Stepwise redesign of a minibinder against a molybdopterin synthase sulfur carrier subunit

The target is the sulfur carrier subunit of molybdopterin synthase from Pyrodictium, a small protein that delivers sulfur for molybdenum cofactor synthesis.

Target sequence: MPSGRGEKSGYTGQKQLPATLLTHRHPQGGGRHTVPRVKVKLFAIYYEAAGTRELEVDLPEGATVLDLAKLLEEKFPKLRGELVEDGRISEEARVLINGRNIEWLEKEKTKLHDGDVVAFFPPAAGG

The binder is a helical minibinder of 63 residues.

Starting design: PLPREERAYLEREAEMYFRGVMAAARRLGVPVDEAEIRRAFEEAREDGYVYELADRLIERLRQ

Backbone model:
């Protein structure tokens, strides 16, 4: 069996503290046990503006697609004004969560959860 | 199977992105097979793949 030690036993073997100590080291607000983490995929001009095709983003509980888009613009200056317009997701952007267009969810108010894959595609003409 | 409204939306999106690719090919002077590209978008529509297909085709045209 190839599984004698997990994937990165050396990394996880360093004076491993009990899980409760690692996850409850005095976080404010009742202990931040896990935060949603999403994978963001950026295509075409969005990829060019950010300099990366994908990244992982930690979000507060209850964060929406709009919250994510604002964070991306904050992180990548060349994306400013491209994803968010007038406090909403740009009508020119296409945003898919796990392959579903947010038009069929709650649009920019759609909440994101741990493990979601969020893809941002630019408009057809800008492609 | 997708609801009727969602299918109609995807048909409009596929047509729009198909036209975008054709316009890009024209602007760049790259000859393309229009019928082949249209078939690809028809297939991508059913697979939920329209936007990734458009991205891939545009990238090829710009190389």

The structures and the binding outcomes below are all computed by a structure prediction model; none is measured.

In the starting model, helices 1 and 3 of the binder hold the target. On helix 1, binder Glu5, Glu6 and Tyr9 gather around target Trp104, and Glu6 also forms a salt bridge with target Arg100. Binder Glu13 pairs with target Arg94, while Met16 and Tyr17 lie against the target's tail near Ala124. On helix 3, binder Tyr51 covers target Arg94, Leu96 and Phe121 and hydrogen-bonds to Asn101. Binder Glu52 rests on Phe121, and Asp55 meets Phe43 and the backbone of Ala44. Binder Glu59 and Arg62 form salt bridges with target Arg53 and Glu48. Each step below is compared with the incumbent, the best design so far.

Step 1. The substitutions are P3S, in a loop near the binder's start, and I58V, on helix 3. The pair is predicted to bind more tightly, and it becomes the incumbent. Neither position has a steady target contact before or after, so the contacts do not explain the gain, and the two changes cannot be told apart.

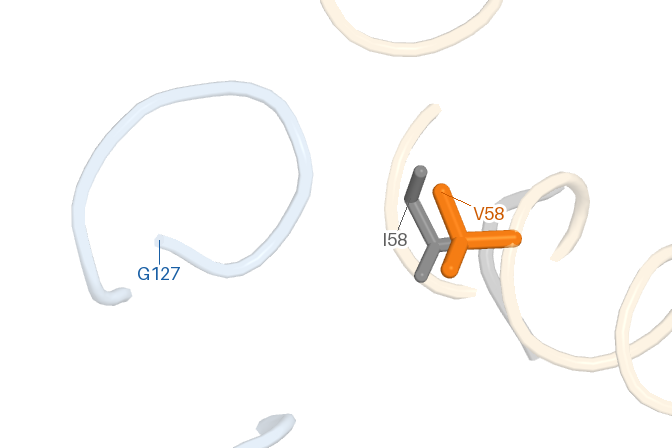
Close-up of I58V, with the old side chain in gray, the new one in orange and target Gly127 in blue. These views use one predicted model apiece and draw its polar contacts as dashes; the text counts only contacts that most of the models share.

Step 2. Two acids on helix 1 are shortened, E6D and E13D. The double variant is a much poorer predicted binder, and the incumbent stands. Glu6 lies against target Trp104 and Glu13 forms a salt bridge with target Arg94; with aspartate at both sites the model settles on no trustworthy pose. Aspartate keeps the charge but is shorter, so reach is probably what is lost, at one site or both.

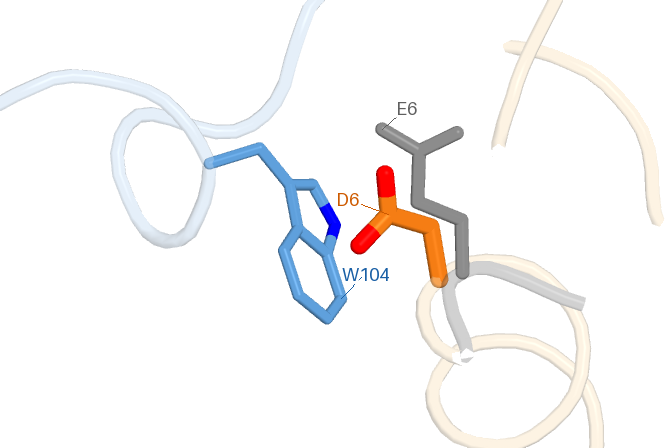
Close-up of E6D, laid onto the earlier design's pose, with target Trp104.

Step 3. V58L enlarges a nonpolar side chain on helix 3. It is predicted to bind far more weakly, so Val58 stays. Leu58 only grazes target Ala124, yet the whole binder shifts, and Met16 loses Ala124 while Glu52 loses Phe43. The extra bulk may be what disturbs the fit.

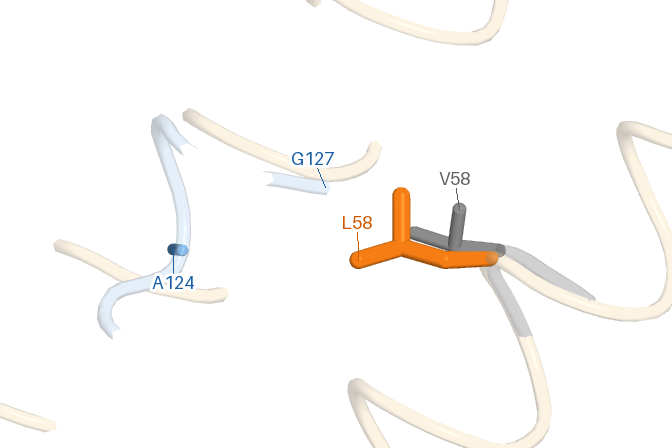
Close-up of V58L, with the old binder laid onto the new pose, and target Ala124 and Gly127.

Step 4. E6L on helix 1 is paired with E59D on helix 3. The calculation strongly disfavors the combination, and the incumbent is unchanged. Glu6 packs against target Trp104 and Glu59 forms a salt bridge with target Arg53, but the variant has no reliable pose in which to look for replacements. Leucine removes a charge and aspartate shortens one, and either could weaken the interface.

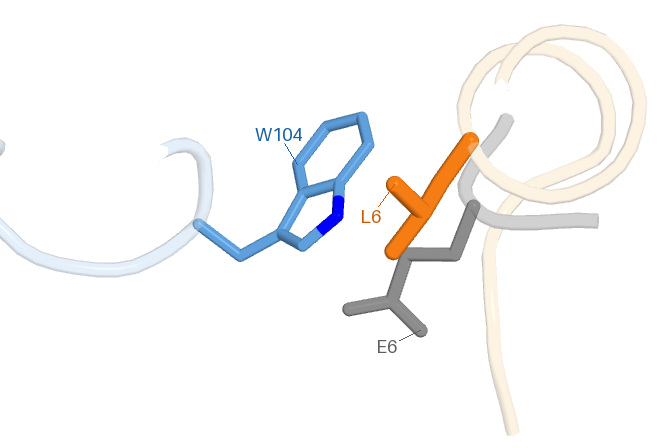
Close-up of E6L, laid onto the earlier design's pose, with target Trp104.

Step 5. Neighbors on helix 1 change together, M16R and Y17V. The result is computed to be highly unfavorable and is not carried forward. Met16 had packed on target Ala124; Arg16 comes close to target Arg94, a like charge. Tyr17 had hydrogen-bonded to the backbone of Pro122 and Ala124 and covered Pro123 and Ala124, whereas Val17 keeps only Ala124. Binder Tyr51 also loses its hydrogen bond to Asn101. Charge repulsion and the missing hydroxyl are both plausible causes.

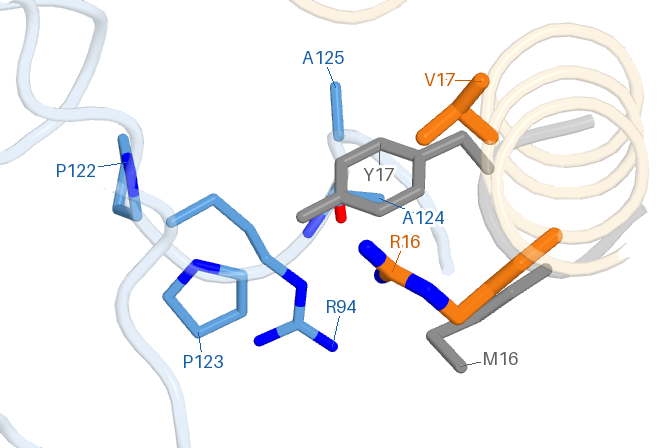
Close-up of Y17V and M16R, with target Arg94, Pro122, Pro123, Ala124 and Ala125.

Step 6. Two tyrosines are replaced, Y17H on helix 1 and Y51V on helix 3. This variant is a far poorer predicted binder, and both tyrosines remain. Tyr17 serves the target's tail, while Tyr51 covers Arg94, Leu96 and Phe121 and hydrogen-bonds to Asn101. No dependable pose survives the double change. Valine has neither an aromatic ring nor a hydroxyl, which may matter at 51, but the share of each site is unknown.

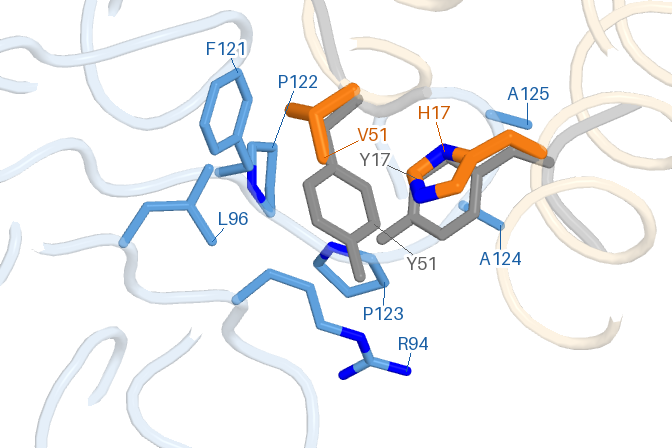
Close-up of Y51V and Y17H, laid onto the earlier design's pose, with target Arg94, Leu96, Phe121, Pro122, Pro123, Ala124 and Ala125.

Step 7. M16A trims a helix 1 side chain to a methyl group. Alone, it is predicted to bind more weakly, though the drop is smaller than in the preceding steps; Met16 stays. Methionine packs on target Ala124, while alanine just brushes it, and binder Glu52 loses its contact with Phe43. The simplest reading is lost nonpolar surface.

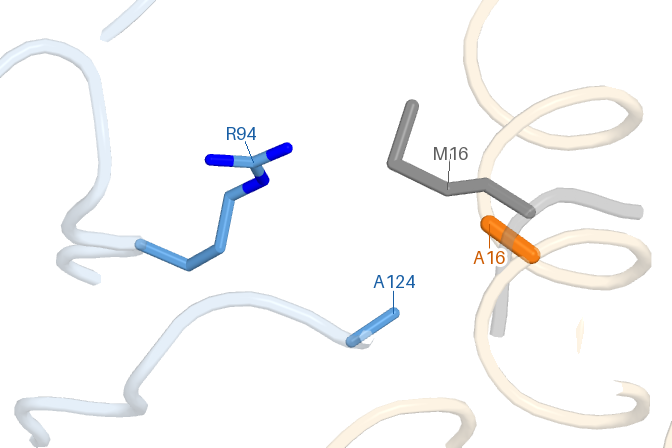
Close-up of M16A, with target Arg94 and Ala124.

Step 8. D47E lengthens an acid on helix 3, and V58L returns beside it. Together they are predicted to bind more tightly, and the pair becomes the incumbent. Asp47 had only skimmed target Leu96; Glu47 hydrogen-bonds to Asn101 and Trp104 and packs on Asn101. Leu58 again makes slight contact with Ala124. Since V58L alone fared badly in step 3, D47E appears to make the difference, probably through its longer reach.

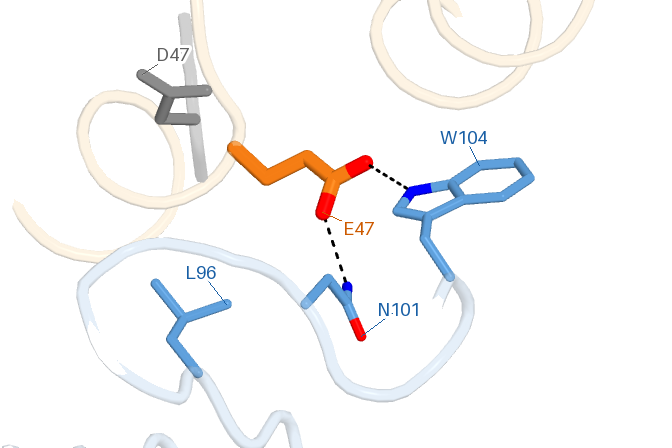
Close-up of D47E, with the old binder laid onto the new pose, and target Leu96, Asn101 and Trp104.

Step 9. E13P on helix 1 is combined with E47Q on helix 3. The calculation disfavors the pair by a wide margin, and the incumbent holds. Glu13 forms the salt bridge with target Arg94, and Glu47 bonds to Asn101 and Trp104; the variant yields no pose worth trusting. Proline is a poor fit inside a helix and cannot supply the charge, a likely source of trouble, though E47Q is not cleared.

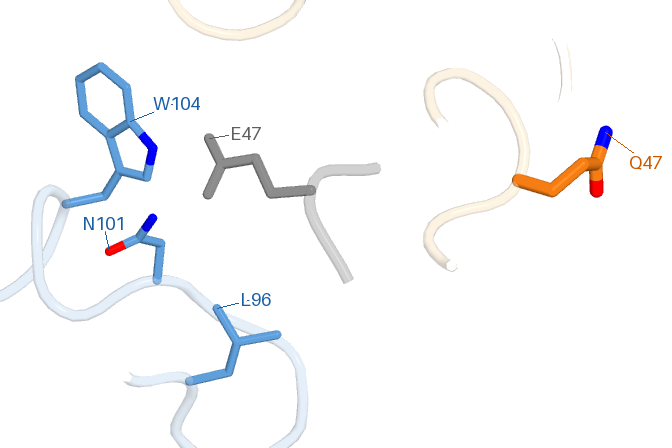
Close-up of E47Q, laid onto the earlier design's pose, with target Leu96, Asn101 and Trp104.

Step 10. Helix 3 receives E47Y and E52D. The variant is computed to be very unfavorable, so both glutamates stay. Glu47 holds target Asn101 and Trp104, and Glu52 lies on Phe121. With the new pair the binder has no confident placement. Tyrosine gives up the acid's charge and aspartate is shorter than glutamate; which change hurts more is unresolved.

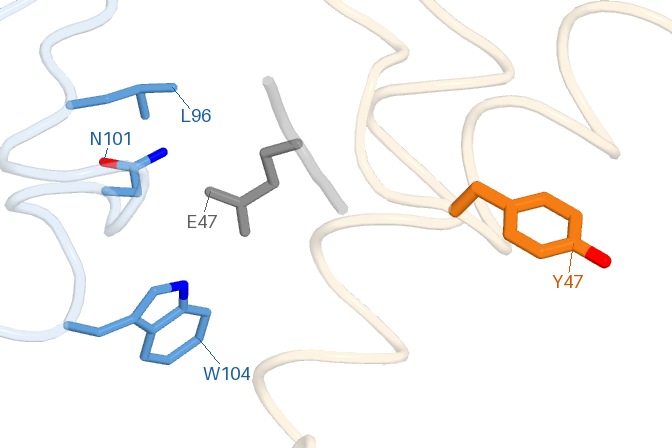
Close-up of E47Y, laid onto the earlier design's pose, with target Leu96, Asn101 and Trp104.

Step 11. D55N swaps a helix 3 acid for its neutral amide. On its own it is a poorer predicted binder, by a moderate margin, and Asp55 is kept. Both side chains pack on target Phe43, but the hydrogen bond from Asp55 to the backbone of Ala44 disappears. A new packing contact between binder Glu13 and Arg94 does not make up for it. Loss of that bond is the likely reason.

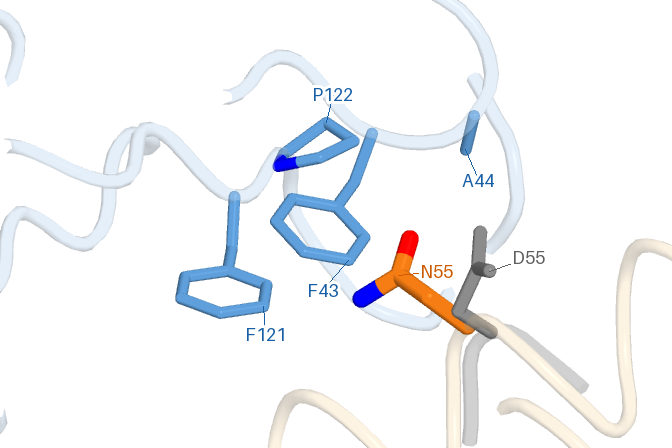
Close-up of D55N, with target Phe43, Ala44, Phe121 and Pro122.

Step 12. Two helix 3 glutamates become prolines, E52P and E59P. The double variant is predicted to bind far more weakly, and the incumbent remains. Glu52 packs on target Phe121, and Glu59 at this stage only touches Arg53. The model no longer places the binder with confidence. Prolines within a helix tend to break it, which probably outweighs any single lost contact.

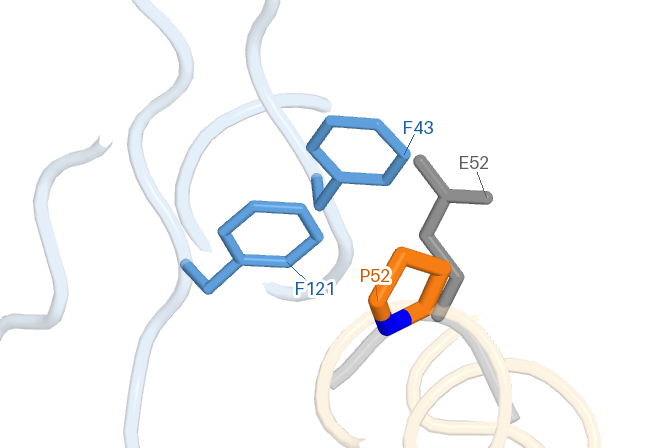
Close-up of E52P, laid onto the earlier design's pose, with target Phe43 and Phe121.

Step 13. E13L on helix 1 accompanies L58Y on helix 3. Together they make a much poorer predicted binder and are dropped. Glu13 pairs with target Arg94, while Leu58 has only a light touch on Ala124. No credible pose emerges to show what the new residues do. Leucine cannot answer the arginine's charge, a probable cost, but the larger Tyr58 may contribute.

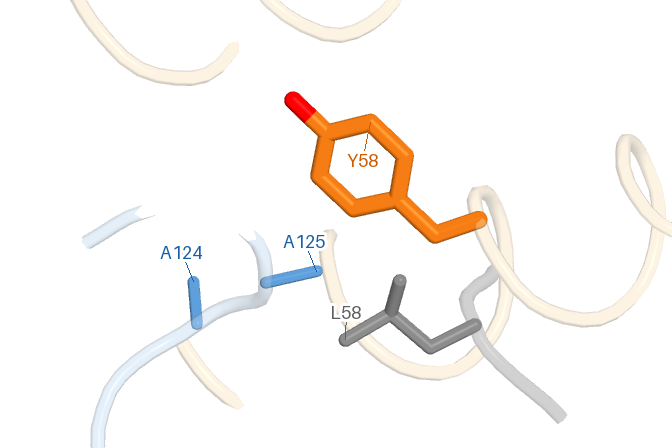
Close-up of L58Y, with target Ala124 and Ala125.

Step 14. G20E puts a long acid where helix 1 has a glycine. This single change is strongly disfavored by the calculation, and Gly20 stays. Locally the contacts look richer: Gly20 merely grazed target Ala124 and Ala125, whereas Glu20 packs on both and hydrogen-bonds to the backbone of Ala125. Binder Glu13 also packs on Arg94. Elsewhere, Tyr9 loses Glu103 and Glu47 loses its hydrogen bond to Trp104, so the added bulk may upset the wider fit.

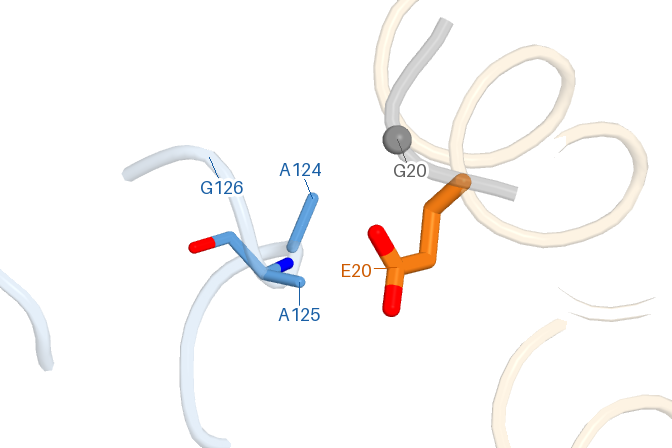
Close-up of G20E, with target Ala124, Ala125 and Gly126.

Step 15. Helix 1 takes E5L and Y17H. The pair is predicted to bind far more weakly, leaving the incumbent in place. Glu5 packs on target Trp104, but Leu5 scarcely meets it; Tyr17 covers Pro123 and Ala124, but His17 keeps only Ala124. Tyr9 also loses Glu103, and Tyr51 its hydrogen bond to Asn101. Histidine's smaller ring may cover less of the tail, though the effects of the two changes are not separated.

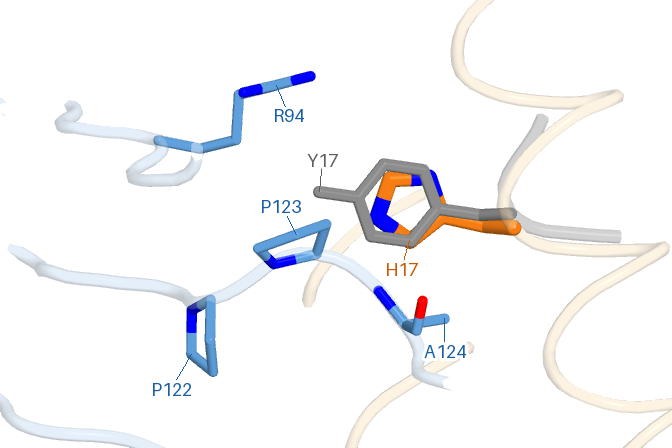
Close-up of Y17H, with target Arg94, Pro122, Pro123 and Ala124.

Step 16. E13Q on helix 1 is joined by E47Y on helix 3. The combination is computed to be highly unfavorable, so both acids are retained. Gln13 still hydrogen-bonds to target Arg94, but the salt bridge is gone. Tyr47 packs on Leu96, Asn101 and Trp104 and hydrogen-bonds to Trp104, while Met16 gains Gly127. More contacts do not rescue the variant; the loss of two negative charges is a possible reason.

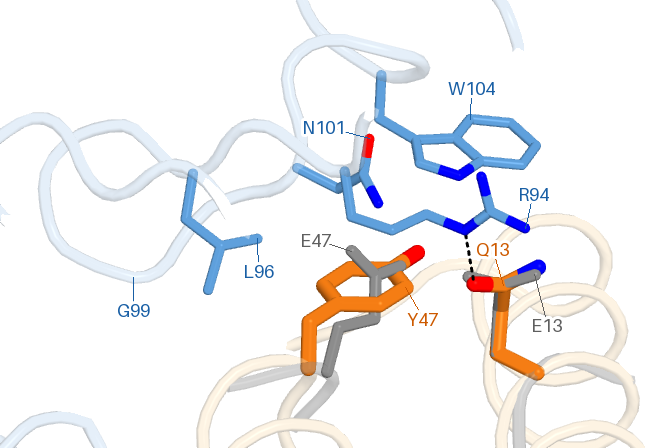
Close-up of E47Y and E13Q, with the old binder laid onto the new pose, and target Arg94, Leu96, Gly99, Asn101 and Trp104.

Step 17. E5R reverses a charge near the start of helix 1. The change is favored by the calculation, and the variant becomes the incumbent. Glu5 packs on target Trp104, while Arg5 touches it only lightly here. Arginine can pair well with aromatic rings, but the thinner contact does not itself explain the improvement.

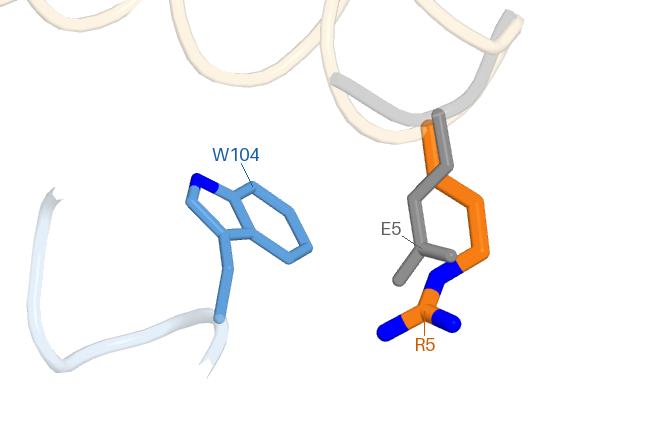
Close-up of E5R, with target Trp104.

Step 18. M16A comes back on helix 1, now with G48R on helix 3. The pair is a better predicted binder and replaces the incumbent. Met16 had only skimmed target Arg94, and Ala16 makes equally slight contact with Ala124. Gly48 barely reached Leu96, whereas Arg48 packs on it. As M16A alone was unfavorable in step 7, G48R is the likelier source of the gain, perhaps through its longer side chain, although the surrounding design had also changed.

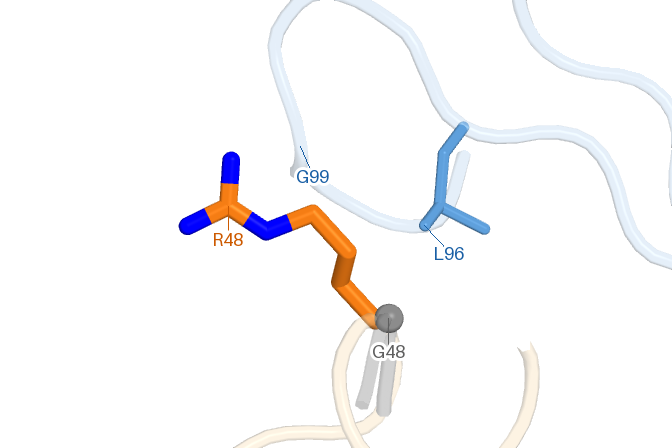
Close-up of G48R, with target Leu96 and Gly99.

The design from step 18 is the overall best, and it is predicted to bind far more tightly than the starting design. It carries P3S, E5R, M16A, D47E, G48R and I58L.

Final design: PLSRRERAYLEREAEAYFRGVMAAARRLGVPVDEAEIRRAFEEAREERYVYELADRLLERLRQ

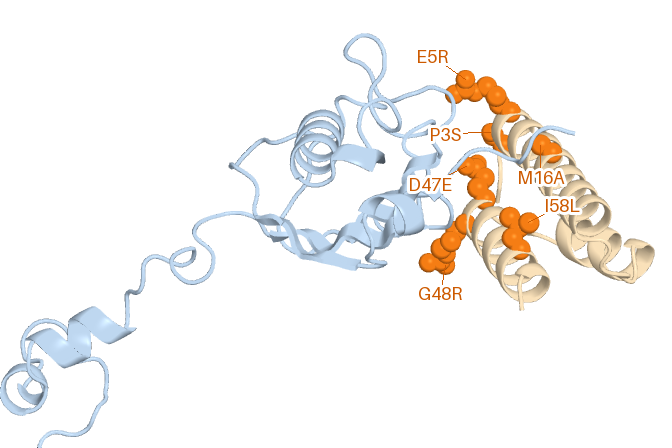
The whole final complex, with the target in pale blue, the binder in pale orange and the side chains that differ from the start as orange spheres.

What this target wants from a binder, as far as the predictions show, is two helices carrying well-placed acids and tyrosines. Near target Arg94, they favor glutamate at binder position 13: aspartate, proline, leucine and glutamine all fared much worse, though always beside a second change. Glutamate at 6, facing Arg100 and Trp104, and at 59, facing Arg53, has similar but equally shared support. At 47, glutamate suits Asn101 and Trp104, and glutamine and tyrosine appeared only in losing pairs. Tyrosines at 17 and 51 serve the tail and the Leu96–Phe121 surface; their replacements lost too, never singly. Asp55 has clearer backing, since its amide alone was worse.

Arginine is favored at 5 beside Trp104, and probably at 48 over Leu96. Position 16 tolerates alanine in the final setting, but arginine there risks meeting Arg94. Position 58 depends on its surroundings, as leucine lost alone and won beside Glu47. The predictions advise against bulk at Gly20 and, more tentatively, against proline within either helix. They also show that extra local contacts do not guarantee a better predicted binder.